Client: A cysteine on a helix, beside a strand and some tyrosines, marks my site on a TIGR00730 family Rossmann fold protein from Eubacterium sp.

The target sequence is: MAFACVFCSASKSIDKGYIYEAEKVGEILSEYGYDLVYGGDKVGLMGAISQSMKKNNSKIVGVCVKDMYYEEKYNENCDEIVICDGLSERKQCMKKMADLFLVLPGGIGTLDELIEVISEKKLGYMKQTIIIYDSKGIYDEFFFGIENLIKEKFIKSDIRTLWYRVSDLKSLINMLDREKMKQV

My starting minibinder is: MIDAGEGTEAEMYRLKAELEAALERKSREEGRPLTPLVPVAPVKTPDGRPKVRLYVDSEEALRVARALL

A model of the two together, with the target as the first chain:
């Protein structure tokens, strides 16, 4: 059984369109036989994708820091909660479990996680596919910033091969089909 | 992640600290990085008694854990 590691927002105040898409992404991941490893929160997109995948019989593993666990801020519906000493260990646990990375909309913590997996893949420390699902273009200006760094030669242009940005569910399905073919 | 044992919360956090220290010492002695990734997970028990499982991220870390026992 393969794990999809999902990085995304736990913000409560986000538009319901993002929530709906996270639910649909979760359904698709479960249909492809993925279990979930994620940040362990019960709200926002974290809540949406974990509940969707649980409903569709995926195993749900939440990874949280001690404070989150003992303050009871974690999602109790996870099949397992892994407790880490700090944020660095939490990211390492999530990465160690992942067979695929999927990035949904999120804020600075999601970008931190995304940049870390790109950086490690660039250095050859990992090989997992990185898929960024962004139907509303919320990351467009972030990637424009990356293009400026490529233009100024701080980053080599082959970095673009390290991730796949998809903007709709059909494109996500095509990427998951491609990923499944690698396992044959 | 490899199951390295379970017990009371106090027992498993003590073993975690000992294992982290042992992995760091081994890393220094062998002149190579060893990442001491030793997370814990609560275990749901039928009788409701609290138990905690300890994980390691490699067979090498598991061997070190066994040597501490």
């Amino acid at each position: 059984m393969a794990f999809a590691c999902v990085f995304c927002s736990a913000s409560k105040s986000i538009d319901k369109g993002y929530i709906y898409e996270a639910e649909k992404v979760g359904e698709i991941l479960s249909e492809y036989g993925y279990d979930l490893v994620y940040g362990g929160d019960k709200v926002g997109l974290m809540g949406a994708i974990s509940q969707s995948m649980k409903k569709n019989n995926s195993k749900i593993v939440g990874v949280c820091v001690k404070d989150m666990y003992y303050e009871e801020k974690y999602n109790e519906n996870c099949d397992e909660i892994v407790i880490c000493d700090g944020l660095s260990e939490r990211k390492q646990c999530m990465k160690k479990m992942a067979d695929l990375f999927l990035v949904l909309p999120g804020g600075i913590g999601t970008l931190d996680e995304l940049i870390e997996v790109i950086s490690e893949k660039k250095l050859g420390y990992m090989k997992q596919t990185i898929i960024i699902y962004d139907s509303k273009g919320i990351y467009d200006e972030f990637f424009f910033g990356i293009e400026n760094l490529i233009k100024e030669k701080f980053i080599k242009s082959d970095i673009r091969t390290l991730w796949y940005r998809v903007s709709d569910l059909k494109s996500l399905i095509n990427m998951l089909d491609r990923e499944k073919m690698k396992q044959v | 992640m490899i199951d390295a044992g379970e017990g009371t919360e106090a027992e498993m956090y003590r073993l975690k600290a000992e294992l982290e220290a042992a992995l760091e010492r081994k890393s220094r002695e062998e002149g190579r990085p060893l990442t001491p990734l030793v997370p814990v997970a609560p275990v749901k028990t039928p009788d409701g008694r609290p138990k905690v499982r300890l994980y390691v991220d490699s067979e090498e870390a598991l061997r070190v854990a066994r040597a501490l026992l």

Consultant: That is the target's Cys93, and the neighboring strand runs from Glu80 to Ile83. All structures and effects here come from comparing computed models, with nothing measured.

Client: What does Y13N/Y55K do to the starting binder in the first round?

Consultant: It is predicted to destabilize the complex. The binder's Tyr13 originally rests against target Lys66, and its Tyr55 hydrogen-bonds to target Glu80. The variant has no reliable pose, so its contacts are unknown.

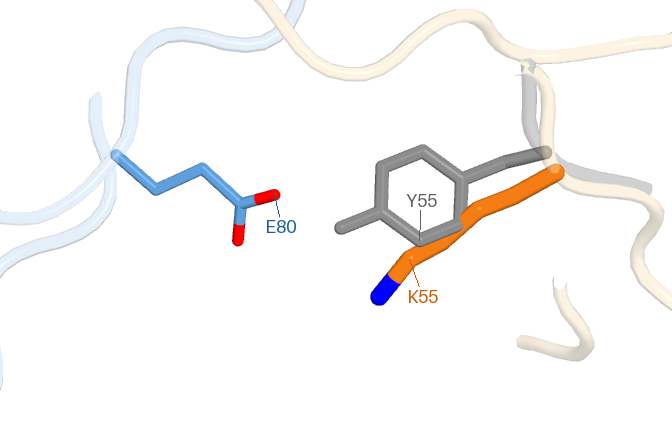
Y55K is overlaid on the earlier pose near target Glu80, with the old side chain gray, the new one orange and target residues blue. Throughout, dashed lines are the polar contacts of just the one model drawn; a bond that most other predictions lack is treated as absent in the text.

Client: And E9V/Y13S/R53S?

Consultant: These are predicted to destabilize the complex severely, leaving the pose uncertain. Valine cannot reproduce the binder's Glu9 hydrogen bond to target Tyr70, and serine lacks Tyr13's ring, which may both matter. Binder Arg53 only grazes target Glu80 beforehand.

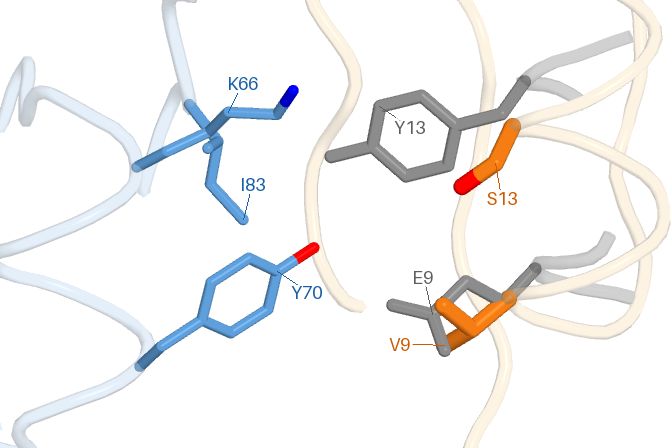
Y13S and E9V appear with target Lys66, Tyr70 and Ile83.

Client: What about E9L/Y55L?

Consultant: Predicted stability falls, again without a dependable pose. Leucine side chains cannot make the original hydrogen bonds to target Tyr70 and Glu80, a possible cause. The starting design remains the current lead.

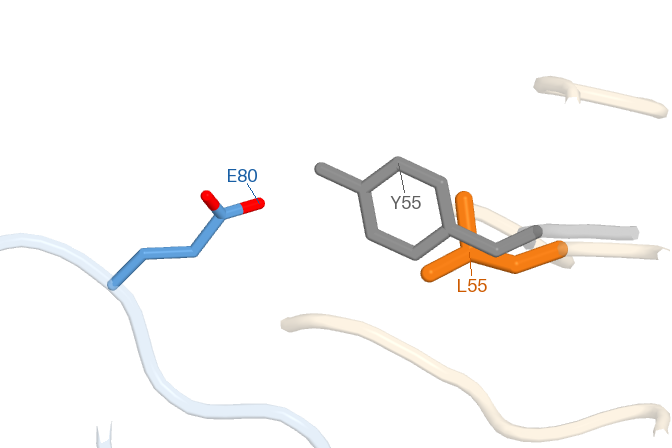
Y55L is shown beside target Glu80.

Client: How does E20K/T35D/P42R fare?

Consultant: It is predicted to stabilize the complex greatly and becomes the current lead. Lys20 makes no lasting contact but removes a negative charge near target Asp85 and Glu89. Asp35 adds a salt bridge to target Lys96. Where Pro42 lay against target Tyr69 and Ile83, Arg42 hydrogen-bonds to Tyr69 and pairs backbones with Ile81, plausibly helped by the amide hydrogen proline lacks. The pose also shifts, and no substitution can take sole credit.

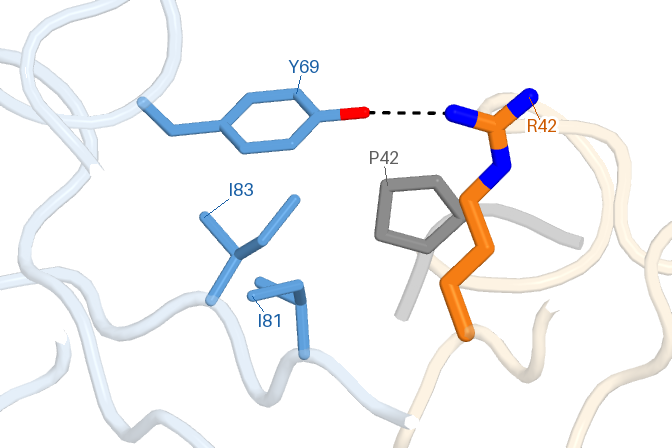
P42R is shown with target Tyr69, Ile81 and Ile83.

Client: What if that lead takes Y55P?

Consultant: Strong destabilization is predicted. In this lead, Tyr55 lies against target Phe3 and Met97 and hydrogen-bonds to Lys59 and Glu80. Proline keeps none of that and may also distort the binder's strand.

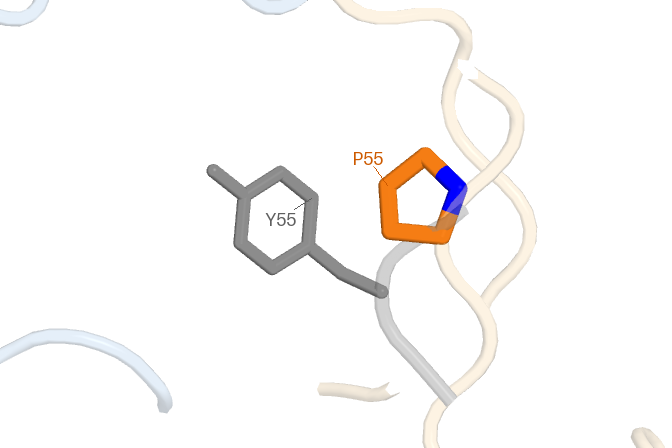
Y55P is shown with the old binder overlaid on the new pose and no target residue near enough to draw.

Client: And K16R/L37S?

Consultant: The pair is predicted to destabilize the complex. Arg16 retains Lys16's salt bridge to target Asp85 but loses the one to Glu89 and a hydrogen bond to Ile83's backbone. Leu37 covers target Glu89, Gln92, Cys93 and Lys96, whereas serine reaches only Glu89 and probably leaves the patch poorly filled.

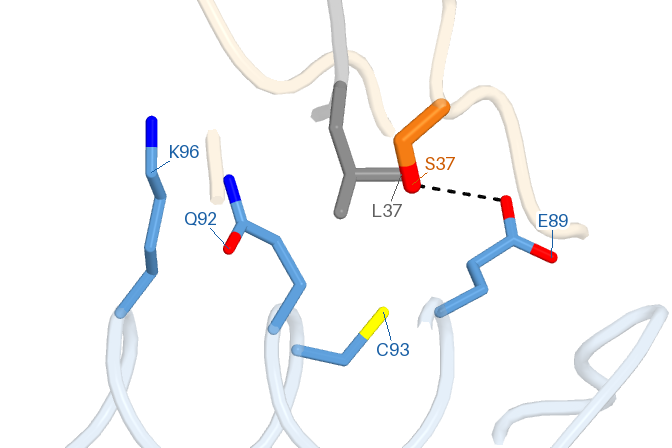
L37S appears among target Glu89, Gln92, Cys93 and Lys96.

Client: What follows from A41R/Y55I/D57N?

Consultant: A large predicted loss of stability, with no trustworthy pose. Arginine may crowd the spot where Ala41 skims the target strand. Isoleucine cannot supply Tyr55's hydrogen bonds, and asparagine lacks the charge for Asp57's salt bridge to target Lys96.

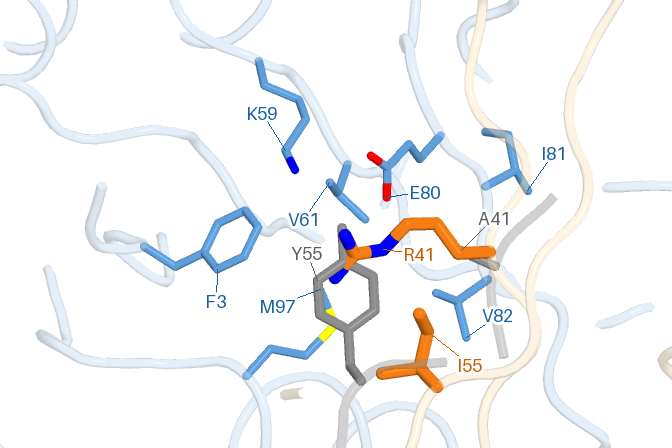
Y55I and A41R are overlaid on the earlier pose, near target residues including Glu80, Val82 and Met97.

Client: How about E9M alone?

Consultant: Predicted stability is essentially unchanged, so the current lead stays. Methionine trades Glu9's hydrogen bonds to target Tyr69 and Tyr70 for packing against Tyr69 and Ile83, apparently an even exchange.

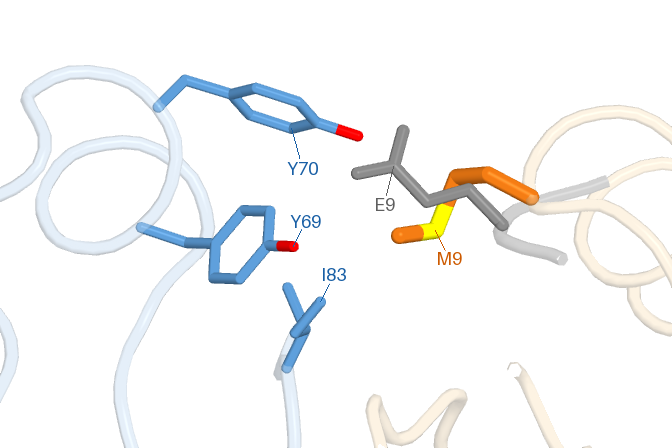
E9M is shown with target Tyr69, Tyr70 and Ile83.

Client: And a round with Y13F/L69Q?

Consultant: This is predicted to stabilize the complex and becomes the current lead. Phe13 gives up the hydrogen bond to target Tyr70 but keeps Lys66 and adds Ile83, a greasy neighbor suited to its ring. Binder Val40 also gains backbone pairing with Ile83, while Asp35 loses its salt bridge. Binder position 69 has no persistent contact either way, so Phe13 is the likelier contributor, though it is not tested alone.

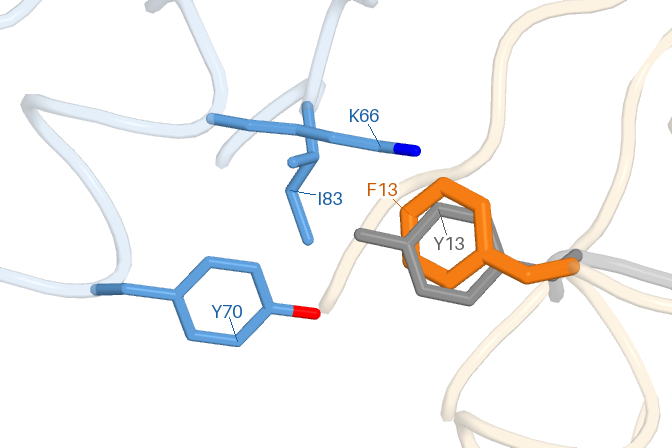
Y13F appears with target Lys66, Tyr70 and Ile83.

Client: What does F13M/P39D/R42E do?

Consultant: It is predicted to destabilize the complex sharply, and no pose is convincing. It removes the Phe13 ring, replaces the proline touching target Cys93, and reverses the charge of Arg42, which now hydrogen-bonds to target Tyr74. Two more acids may suit this acid-rich site poorly.

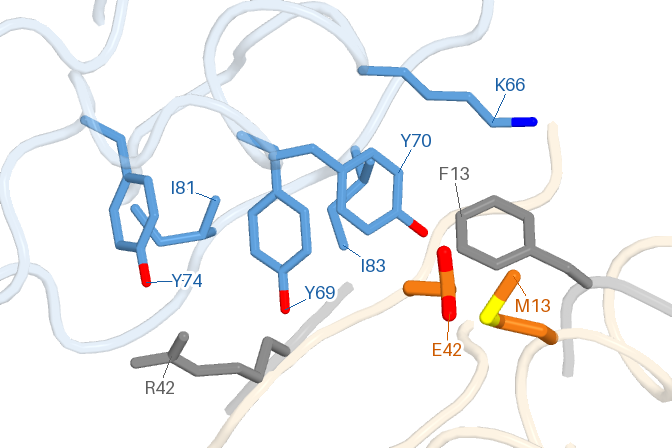
R42E and F13M are overlaid on the earlier pose, near target residues including Lys66, Tyr69, Tyr74 and Ile83.

Client: And F13L/R42K/Y55K?

Consultant: The complex is predicted to be destabilized. Leu13 loses target Lys66 and Ile83, merely brushing Tyr70. Lys42 preserves the contacts with target Tyr69 and Ile81 but not Tyr74. Lys55 turns the hydrogen bond with target Glu80 into a salt bridge, which does not rescue the combination.

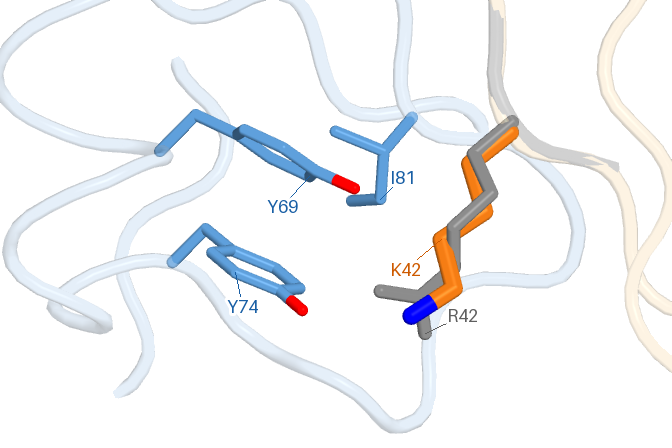
R42K is shown with target Tyr69, Tyr74 and Ile81.

Client: What about P39V?

Consultant: Valine is predicted to stabilize the complex, giving a new current lead. Proline touches target Cys93, while valine settles against Val82 and Glu89. Its branched, nonpolar side chain suits a strand and probably fits Val82 well. Salt bridges also appear from binder Lys20 to target Glu89 and from binder Asp57 to target Lys96.

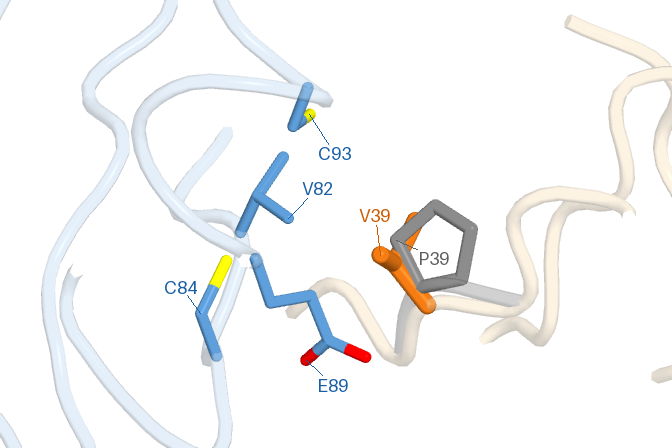
P39V appears with target Val82, Cys84, Glu89 and Cys93.

Client: Next, A41E/V43T?

Consultant: Together they are predicted to destabilize the complex considerably. Glu41 keeps alanine's contact with target Val82 but brings a like charge beside Glu80, suggesting repulsion. Thr43 rests on Glu80 as valine does, and binder Tyr55 loses its hydrogen bond there.

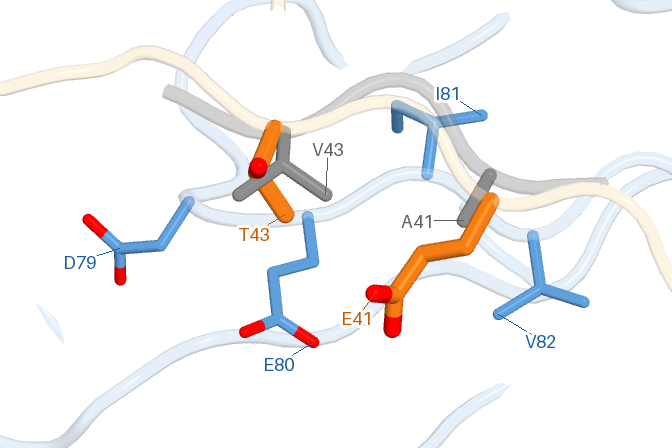
A41E and V43T are shown along target Asp79, Glu80, Ile81 and Val82.

Client: How does E9H/F13Y/K44P turn out?

Consultant: Predicted stability drops steeply. His9 loses the hydrogen bonds to target Tyr69 and Tyr70, and Tyr13 only skims Ile83. Lys44 hydrogen-bonds to the backbones of target Glu76 and Asp79, while proline hardly reaches that loop, perhaps because it cannot donate such bonds.

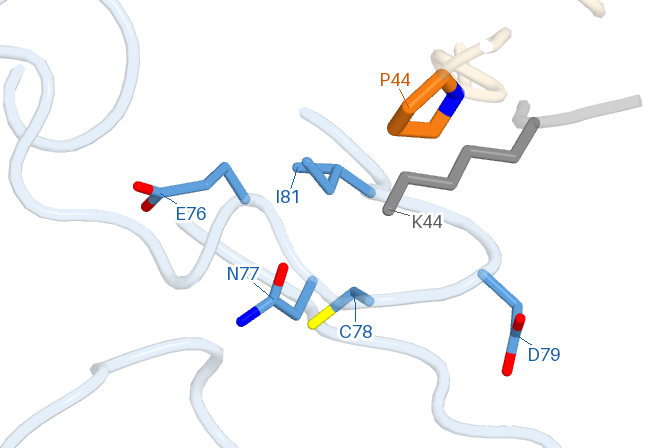
K44P is shown near target Glu76, Asn77, Cys78, Asp79 and Ile81.

Client: And V39K?

Consultant: It is predicted to destabilize the complex heavily. Lysine still touches target Val82 and gains a salt bridge to Glu80, but leaves Glu89. Binder Tyr55 loses its Glu80 hydrogen bond and binder Leu37 its Gln92 contact, so the long charged chain may unsettle its neighbors.

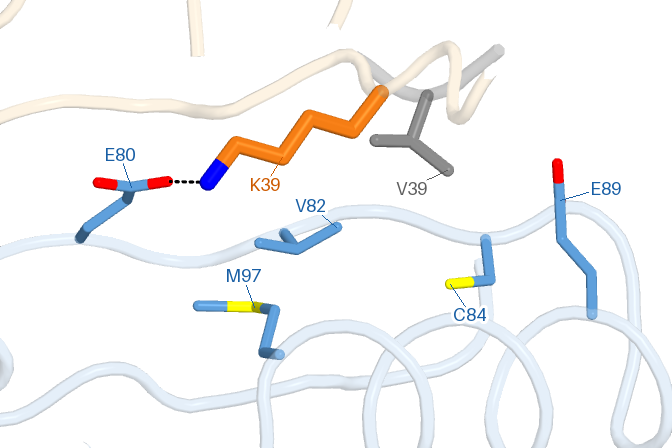
V39K appears with target Glu80, Val82, Cys84, Glu89 and Met97.

Client: Which design is best overall?

Consultant: The one carrying Y13F/E20K/T35D/P39V/P42R/L69Q. It has a confidently modelled interface and is predicted to form a much more stable complex than the start.

Its sequence is: MIDAGEGTEAEMFRLKAELKAALERKSREEGRPLDPLVVVARVKTPDGRPKVRLYVDSEEALRVARALQ

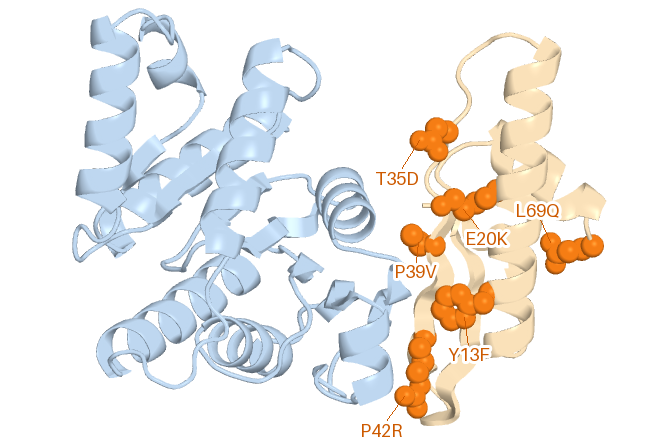
The final complex shows the target in pale blue and the binder in pale orange, with side chains that differ from the start as orange spheres.

Client: So what does this target want from a binder?

Consultant: The predictions favor a strand whose residues 40, 42 and 44 pair backbones with target Ile83, Ile81 and Asp79. Along it, they favor compact nonpolar Val39 and Ala41 over target Val82, and Arg42 by target Tyr69 and Tyr74.

On the binder's helix, they favor Phe13 against target Lys66 and Ile83, lysines at 16 and 20 facing the acidic Asp85 and Glu89 patch, and glutamate or methionine at 9. Elsewhere, the binder's Leu37 covers target Cys93, its Tyr55 bonds to Glu80 and its Asp57 pairs with Lys96.

The clearest things to avoid are lysine at 39 and proline at 55. Combined substitutions also argue, less directly, against acids near target Glu80, proline at 42 or 44, and small side chains at 13 or 37.